A small protein face on which aromatic rings lie exposed among charged side chains poses a problem of balance: a binder must cover the rings while finding partners for the polar groups around them. The target here was a bacterial cold shock protein of the CspA family, and the binder was an antibody Fv. All structures and effects on binding came from computational prediction, not from measurement.

Target sequence: MAYGTVKFFNQEKGFGFITPDEGGQDVFVHVSAVQGSTLLREGQKVSYEVGQDRRTGKSRAEDVRGA

Starting binder: VH: QVQLVQSGAEVKKPGSSVKVSCKASGGTSVSKELSWVRQAPGQGLEWMGWIMSRISYTNYAQKFQGRVIITADESSNTAYMELNSLKSEDTAVYYCAKIEFILTESPSGPVYAFFDIWGQGTMVTVSS VL: DIVLTQTPLSLPVSLGDQASISCRSSQSLSDDDGISDVHWYLQKPGQSPKLLIYKTSNRYSGVPDRFSGSGSGTDFTLKISRVEAEDLGVYFCSQEDVILETTFGAGTKLELK

Co-folded model of the target and the binder:
Amino acid sequence: MAYGTVKFFNQEKGFGFITPDEGGQDVFVHVSAVQGSTLLREGQKVSYEVGQDRRTGKSRAEDVRGA
Amino acid sequence: QVQLVQSGAEVKKPGSSVKVSCKASGGTSVSKELSWVRQAPGQGLEWMGWIMSRISYTNYAQKFQGRVIITADESSNTAYMELNSLKSEDTAVYYCAKIEFILTESPSGPVYAFFDIWGQGTMVTVSS
Amino acid sequence: DIVLTQTPLSLPVSLGDQASISCRSSQSLSDDDGISDVHWYLQKPGQSPKLLIYKTSNRYSGVPDRFSGSGSGTDFTLKISRVEAEDLGVYFCSQEDVILETTFGAGTKLELK
């Protein structure tokens, strides 16, 4: 379980990035990974699981929830 | 029709900086996503970084981290790429390009990004 | 990091020939949903690059149907059924990672014999 802040979320395109509370590289979030409401807003606090992109091995956010 | 018009050619000395502009027109919104790509003479394309102009979120290629600054001015629908501490190997044509995104419906599927509209290019020559 | 290897680097042709250009990615995408893709650009002499094909096989608006793309996994191909003079130039493939950093192949120059 990780925590972060939505850096931005492009609602029209259905993706965004989360700034991790622990620091490090921003984490990609796909709209379909968001639980409950699909609307994320810039500055929203979230919890998420850290997954890996199957093509690149880089981090993606999974099971993203408002915190 | 969307068009990207870049500023004119520049001749610079080593150690100086250059700032290239890219103005979008033809129905472009301030939320357009722009990338910068350069091409040294006789060589291929090298991705430099991108910006989400509405929110000023940037991502830079590691090679340029610390030397490149990509910004946007929403009121003029213009993006800028500034490259600092110029060296002769920075001689290149610099392009801005509009990014199109396509998402798959799968939560773990890839997002695609490609460049559908390109500016005309700006030649930057670094010589003493 | 992704490395895209294009072959050949130079492809001499006569007008009317078929042409085939290869792009191979250093990363495999074959184990998942089967969606692995590259994009193709043409840079004509003295011009900026222009998008031809996105997501392996989709022709961009205004691109003639003599251009076709195919491939899966790590191997991708751009074909031109009958080369015309306006098709001459350098062809680049590209691929992006999940954080949208883009890599280009080194290019394939399509030129007259």
């Amino acid at each position: 379980m990780a925590y972060g802040t939505v850096k931005f979320f492009n609602q029209e395109k259905g993706f965004g990035f989360i700034t991790p509370d622990e620091g490090g590289q921003d984490v990609f979030v796909h709209v379909s990974a968001v639980q409950g409401s699909t609307l994320l807003r810039e500055g929203q606090k979230v919890s998420y699981e850290v997954g890996q992109d199957r093509r690149t091995g880089k981090s993606r956010a999974e099971d993203v929830r408002g915190a | 029709q969307v068009q990207l018009v870049q500023s004119g050619a520049e001749v610079k000395k080593p150690g100086s900086s250059v700032k290239v502009s890219c103005k979008a027109s033809g129905g472009t919104s301030v939320s357009k996503e722009l990338s910068w790509v350069r091409q040294a003479p006789g060589q291929g394309l090298e991705w430099m970084g991108w910006i989400m102009s509405r929110i000023s979120y940037t991502n830079y290629a590691q090679k340029f981290q610390g030397r490149v600054i990509i910004t946007a001015d929403e009121s003029s629908n213009t993006a800028y790429m500034e490259l600092n501490s110029l060296k002769s190997e920075d001689t290149a044509v610099y392009y801005c390009a509009k990014i199109e995104f396509i998402l798959t419906e799968s939560p773990s599927g890839p997002v695609y990004a490609f460049f559908d509209i390109w500016g005309q290019g700006t030649m930057v020559t670094v010589s003493s | 990091d992704i490395v895209l290897t294009q072959t050949p680097l130079s492809l001499p042709v006569s007008l009317g020939d078929q042409a085939s250009i290869s792009c191979r990615s250093s990363q495999s995408l074959s184990d998942d949903d089967g969606i692995s893709d590259v994009h193709w650009y043409l840079q004509k002499p003295g011009q900026s690059p222009k998008l031809l094909i996105y997501k392996t096989s989709n022709r961009y608006s205004g691109v003639p149907d003599r251009f076709s793309g195919s491939g899966s996994g790590t191997d991708f191909t751009l074909k031109i059924s009958r080369v015309e003079a306006e098709d001459l130039g350098v062809y680049f493939c590209s691929q992006e990672d999940v954080i949208l950093e883009t890599t280009f192949g080194a290019g394939t120059k399509l030129e007259l014999k």

Residues are numbered sequentially along each chain, not by an antibody scheme. Binder residues are marked heavy or light, and the best design at each stage is called the template. The starting design had no reliably modelled position on the target.

The predicted outcome of changing heavy arginine 54 to lysine, tyrosine 57 to isoleucine and phenylalanine 101 to leucine was a loss of binding. The changes kept a positive charge in CDR-H2 but removed a ring from both CDR-H2 and CDR-H3. Neither design docked convincingly, so contacts could not explain the loss.

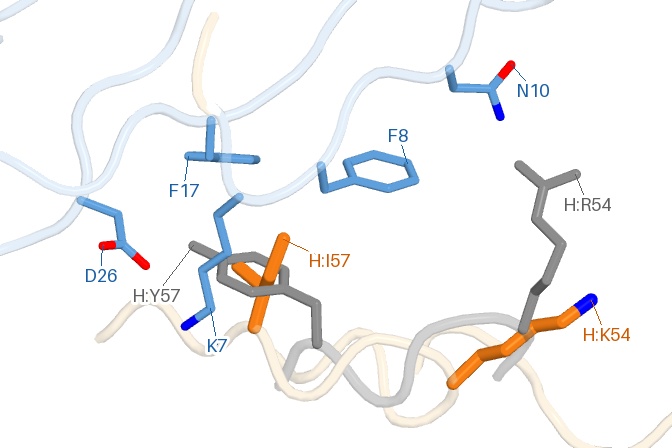
Heavy tyrosine 57 to isoleucine and arginine 54 to lysine, with old side chains in gray, new ones in orange, and target Lys7, Phe8, Phe17 and Asp26 in blue. The close-ups each come from a single predicted structure, whose polar contacts are dashed; the text follows the consensus of the predictions, so the two can differ.

A variant with heavy tryptophan 50 to tyrosine and light aspartate 97 to asparagine was predicted to be the weaker binder. It had a smaller ring in CDR-H2 and had lost a negative charge from CDR-L3. Its placement remained uncertain, and it was set aside.

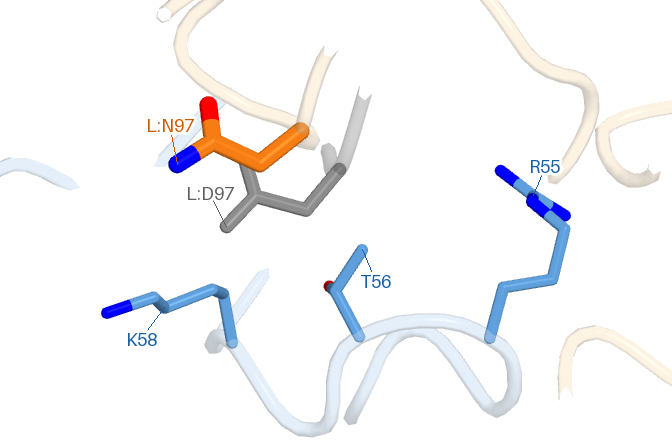
Light aspartate 97 to asparagine, with target Arg55, Thr56 and Lys58.

With heavy serine 108 to aspartate, heavy valine 111 to methionine and light isoleucine 99 to valine, the complex was expected to be less stable. CDR-H3 gained an acid and a longer, flexible side chain, while CDR-L3 lost a little bulk. No dependable interface emerged to show which mattered.

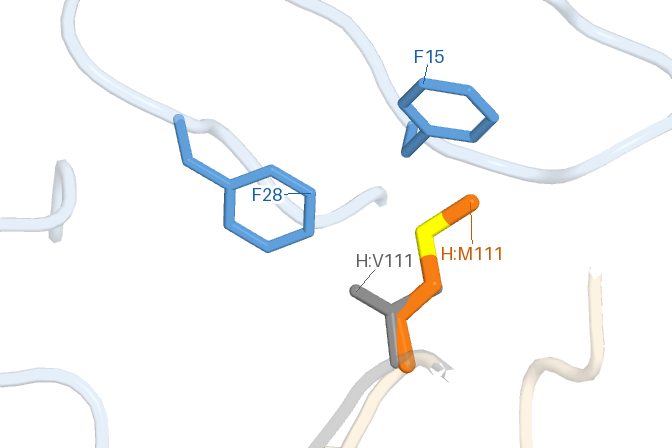
Heavy valine 111 to methionine, with target Phe15 and Phe28.

The variant combining heavy proline 107 to leucine with light valine 98 to tyrosine behaved in the model as a compromised binder. Freeing the CDR-H3 backbone and adding a ring to CDR-L3 left the docking unresolved.

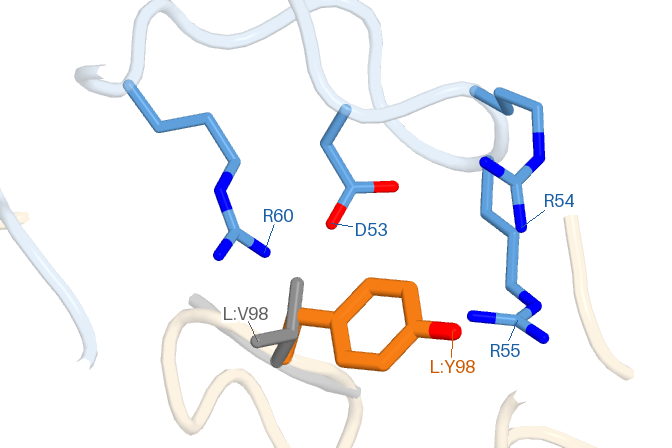
Light valine 98 to tyrosine, with the old binder overlaid on the new pose near target Asp53, Arg54, Arg55 and Arg60.

Changing heavy methionine 52 to isoleucine and tyrosine 57 to isoleucine brought a computed loss of binding. Both put branched aliphatic side chains into CDR-H2, but no contacts could be assigned with confidence.

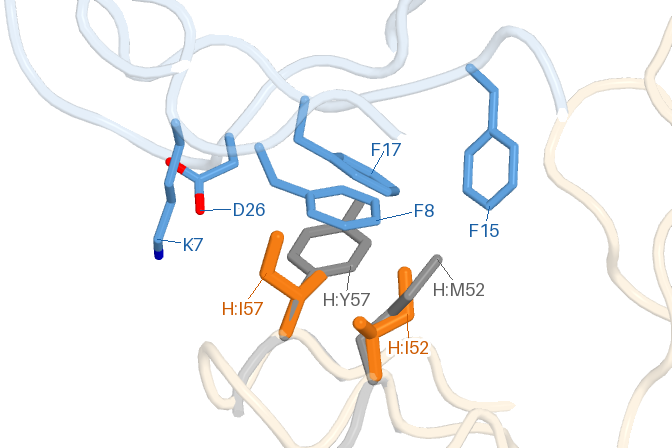
Heavy tyrosine 57 to isoleucine and methionine 52 to isoleucine, with the old binder overlaid on the new pose near target Phe8, Phe15 and Phe17.

The variant carrying heavy leucine 103 to phenylalanine and serine 106 to threonine was predicted to bind more weakly than the template. Both changes enlarged CDR-H3 side chains without settling the binder on the target.

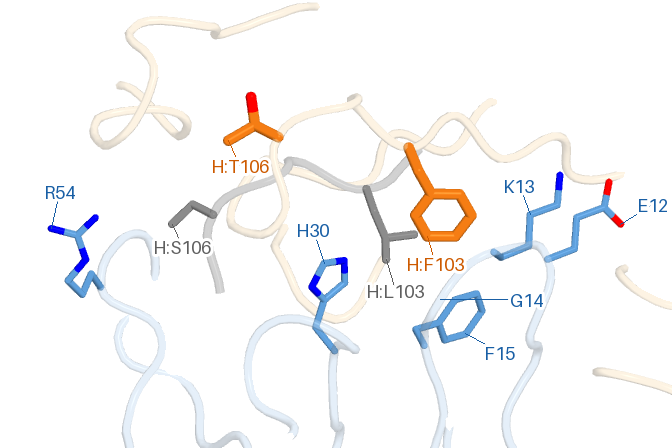
Heavy leucine 103 to phenylalanine and serine 106 to threonine, with target Lys13, Gly14, Phe15 and His30.

Given heavy tyrosine 57 to valine, phenylalanine 101 to tyrosine and proline 107 to phenylalanine, the modelled complex was less stable. CDR-H2 lost a ring, while CDR-H3 gained a ring and a hydroxyl. The pose was again too doubtful to interpret.

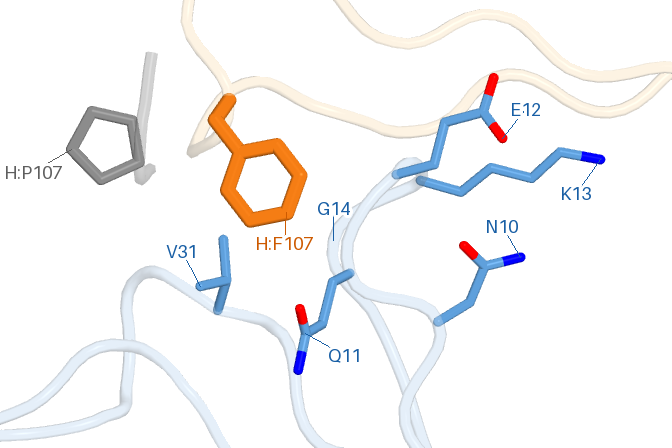
Heavy proline 107 to phenylalanine, with the old binder overlaid on the new pose near target Asn10, Gln11, Glu12 and Lys13.

Heavy proline 107 to histidine with glycine 109 to glutamate gave a poorer predicted binder. These changes put polar side chains in place of two residues that strongly influence loop shape. No credible pose resulted, and the starting design remained the template.

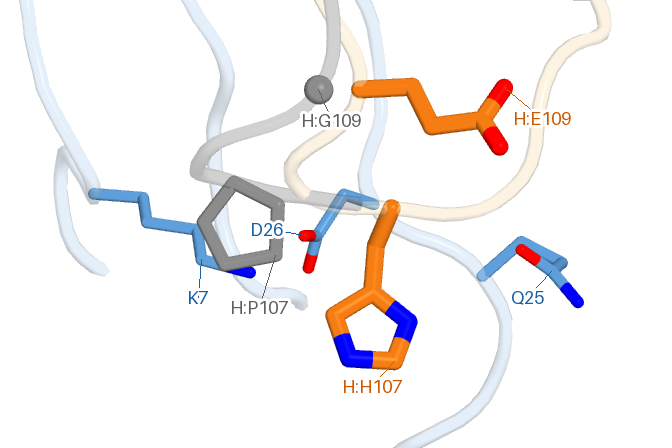
Heavy proline 107 to histidine and glycine 109 to glutamate, with the old binder overlaid on the new pose near target Lys7, Gln25 and Asp26.

The outcome of heavy isoleucine 55 to serine and proline 110 to serine was a large predicted gain in binding. The binder now had a defined pose, although heavy Ser55 in CDR-H2 only grazed target Phe8 and Glu42, and heavy Ser110 in CDR-H3 only brushed target His30. Such light contacts hardly explained the gain. Removing a bulky side chain or a backbone constraint may have let neighboring residues settle onto the target, but the two changes were not tested apart. This variant became the template.

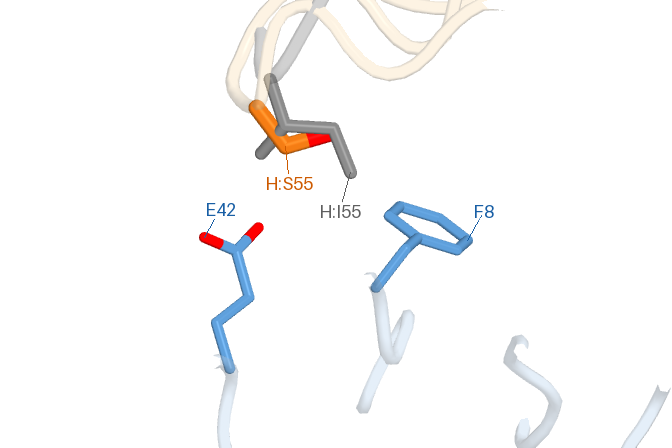
Heavy isoleucine 55 to serine, with target Phe8 and Glu42.

Built on that template, the variant with heavy tyrosine 57 to isoleucine and light isoleucine 99 to glutamine was the weaker predicted binder. Heavy Tyr57 had lain against Lys7, Phe8 and Phe17 on the target's sheet and hydrogen-bonded to its Asp26. Isoleucine, shorter and without a hydroxyl, reached only Lys7 and Phe8. Light Gln99 stayed against target Gln25, trading contact with Phe17 for a hydrogen bond to the Asp26 backbone. Elsewhere, light Asp97 met target Thr56, and light Asp33 lost its salt bridge to target Arg54. Withdrawing both side chains from Phe17 may have been costly, and the variant was dropped.

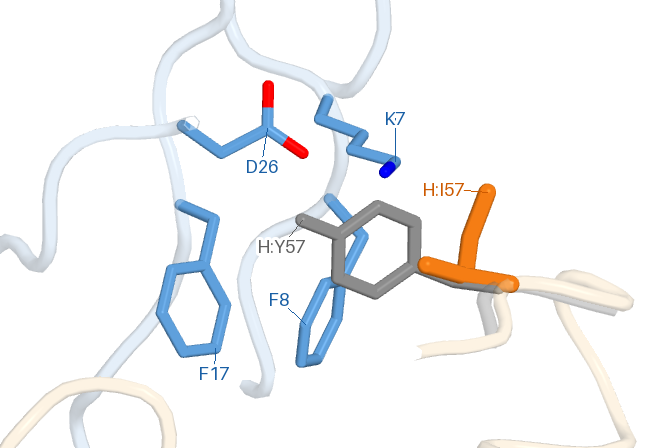
Heavy tyrosine 57 to isoleucine, with target Lys7, Phe8, Phe17 and Asp26.

With heavy phenylalanine 101 to tyrosine and light leucine 100 to glutamine, the complex was expected to be far less stable. Heavy Tyr101 kept the old ring's contacts with target Lys13 and Phe15, whereas light Gln100 left Phe15 for Thr56. The pose shifted, separating heavy Trp50 from target Phe17 and breaking the links from heavy Val111 to target Arg55 and from light Asp33 to target Arg54. New contacts with target Phe8, Ser32 and Arg54 apparently did not compensate. The likelier cause was the polar amide at light 100, a poor substitute for leucine against an aromatic ring. The template was retained.

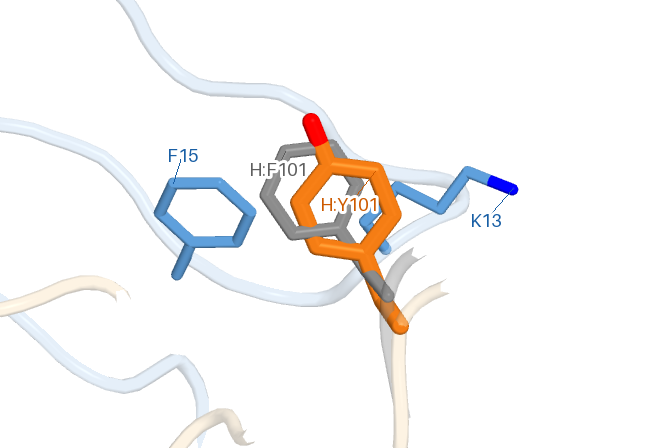
Heavy phenylalanine 101 to tyrosine, with target Lys13 and Phe15.

The variant with heavy glycine 109 to proline and valine 111 to isoleucine behaved as an improved binder in the prediction. Heavy Pro109 preserved the backbone hydrogen bond to target Arg60 and added packing against His30. Heavy Ile111, like valine, rested on target Phe15 and Phe28 while its backbone bonded to Arg55. Proline may have stiffened CDR-H3 in a useful shape, and the larger isoleucine may have filled the space between the rings better. Both were carried forward, despite a lost salt bridge between light Glu96 and target Arg55.

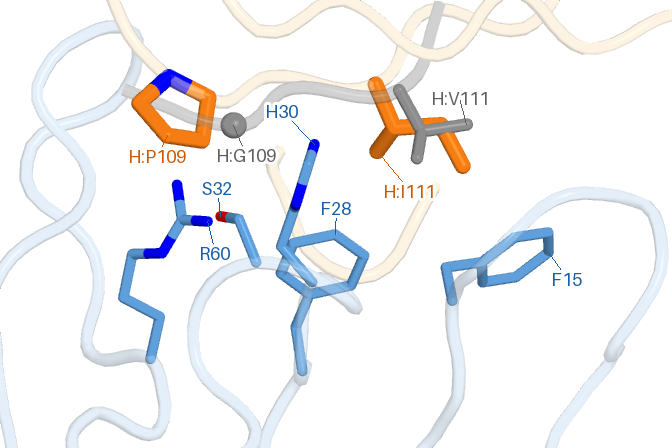
Heavy valine 111 to isoleucine and glycine 109 to proline, with target Phe15, Phe28, His30 and Arg60.

Changing heavy tyrosine 57 to phenylalanine, phenylalanine 101 to methionine and leucine 103 to phenylalanine caused a large computed loss of binding. Heavy Phe57 still covered target Lys7, Phe8 and Phe17, but touched Asp26 with no hydroxyl to offer it. Heavy Met101 remained on target Lys13 and Phe15, while heavy Phe103 kept target His30 but lost Gly14. The backbone hydrogen bond from heavy Thr104 to His30 disappeared, as did packing of light Leu29 on target Gly57 and light Leu100 on Phe15, although light Asp97 gained target Thr56. The missing hydroxyl and a poorer fit at heavy 103 were both plausible causes, and none of the changes was kept.

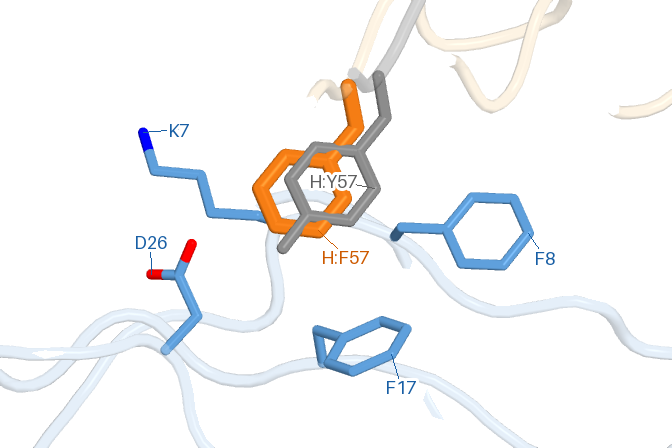
Heavy tyrosine 57 to phenylalanine, with target Lys7, Phe8, Phe17 and Asp26.

The variant with heavy phenylalanine 101 to tyrosine, heavy serine 108 to tyrosine and light isoleucine 99 to glutamine was the stronger predicted binder. Heavy Ser108 had touched only target Arg54, whereas tyrosine also reached Asp53 and hydrogen-bonded to the Arg54 backbone, a good use of a hydroxyl-bearing ring on this polar stretch. Heavy Tyr101 stayed on target Lys13 and Phe15. Light Gln99 again exchanged Phe17 for the Asp26 backbone, this time with heavy Tyr57 still present. Light Asp97 gained target Thr56, and light Leu100 lost Phe17. Heavy Tyr101 and light Gln99 had both appeared in weaker variants, so their effects probably depended on the accompanying changes. All three entered the template.

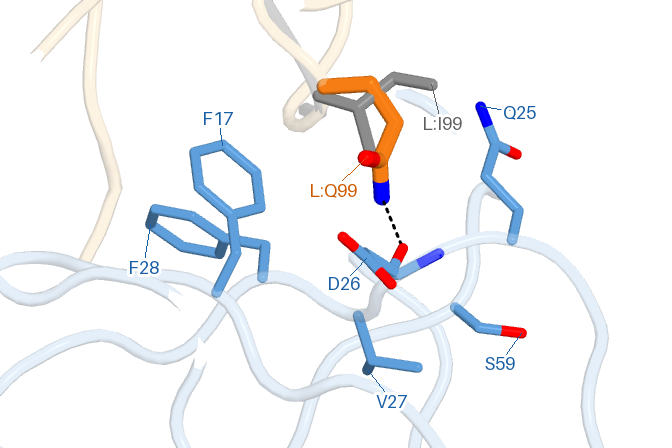
Light isoleucine 99 to glutamine, with target Phe17, Gln25 and Asp26.

Once the binder acquired heavy leucine 103 to isoleucine and serine 110 to arginine, the modelled complex was much less stable. Heavy Ser110 had by this stage been hydrogen-bonded to target Arg55; arginine lost that bond and brought a positive charge close to Arg54, probably causing repulsion. Heavy Ile103 kept target His30 but moved from Gly14 to Lys13 and Phe15. As in the earlier variant with phenylalanine there, heavy Thr104 lost its bond to His30, suggesting that leucine's shape helped position this backbone. Light Ile35 and Gln99 also lost packing on target Arg55 and Gln25, respectively. New contacts with target Arg60, Lys58 and Phe17 did not make up the difference, and the variant was discarded.

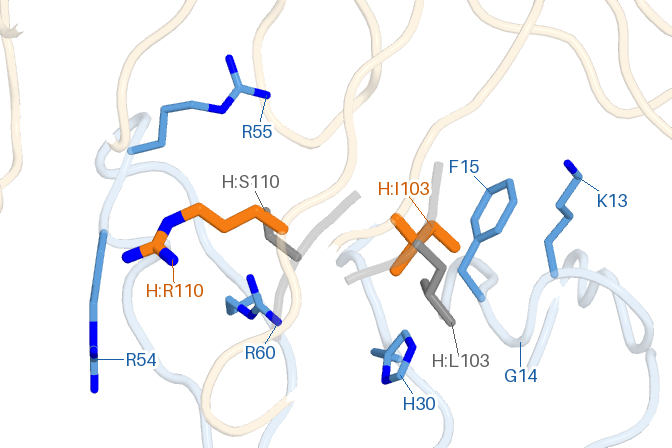
Heavy leucine 103 to isoleucine and serine 110 to arginine, with target Gly14, His30, Arg54 and Arg55.

The best design therefore carried heavy Ser55, Tyr101, Tyr108, Pro109, Ser110 and Ile111, together with light Gln99. It had a confidently modelled interface and far better predicted binding than the start.

Final binder: VH: QVQLVQSGAEVKKPGSSVKVSCKASGGTSVSKELSWVRQAPGQGLEWMGWIMSRSSYTNYAQKFQGRVIITADESSNTAYMELNSLKSEDTAVYYCAKIEYILTESPYPSIYAFFDIWGQGTMVTVSS VL: DIVLTQTPLSLPVSLGDQASISCRSSQSLSDDDGISDVHWYLQKPGQSPKLLIYKTSNRYSGVPDRFSGSGSGTDFTLKISRVEAEDLGVYFCSQEDVQLETTFGAGTKLELK

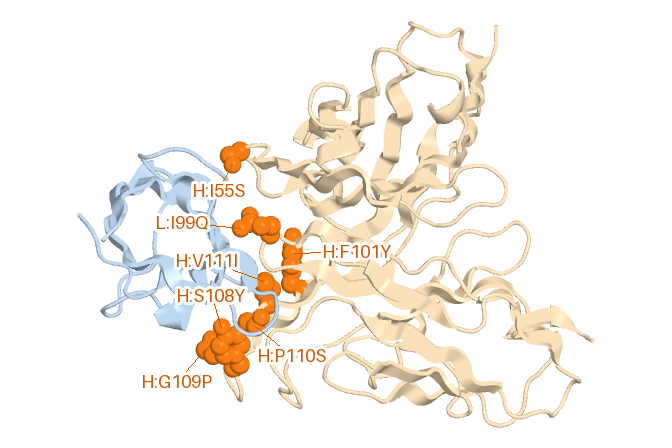
The whole final complex, with the target in pale blue, the binder in pale orange and side chains that differ from the start as orange spheres.

The predictions favored aromatic and aliphatic cover for the target's exposed rings. Heavy Trp50, Met52 and Tyr57 covered Phe8 and Phe17, while heavy Tyr101 and Ile111 and light Val98 and Leu100 covered Phe15 and Phe28. Heavy Leu103 and Pro109 lay against target His30, with the heavy Thr104 backbone bonded to it.

Around this core, the predictions favored polar partners: heavy Tyr57 and light Gln99 for target Asp26, heavy Ser55 for Glu42, and heavy Tyr108 and Ser110 for the Arg54–Arg55 loop. The acidic heavy Glu100 and light Asp97 paired with target Lys13 and Lys58. Because every variant combined changes, these preferences remained inferences. The models argued against positive charge beside target Arg54, a polar residue at light 100, loss of the ring or hydroxyl at heavy 57, and phenylalanine or isoleucine in place of heavy Leu103.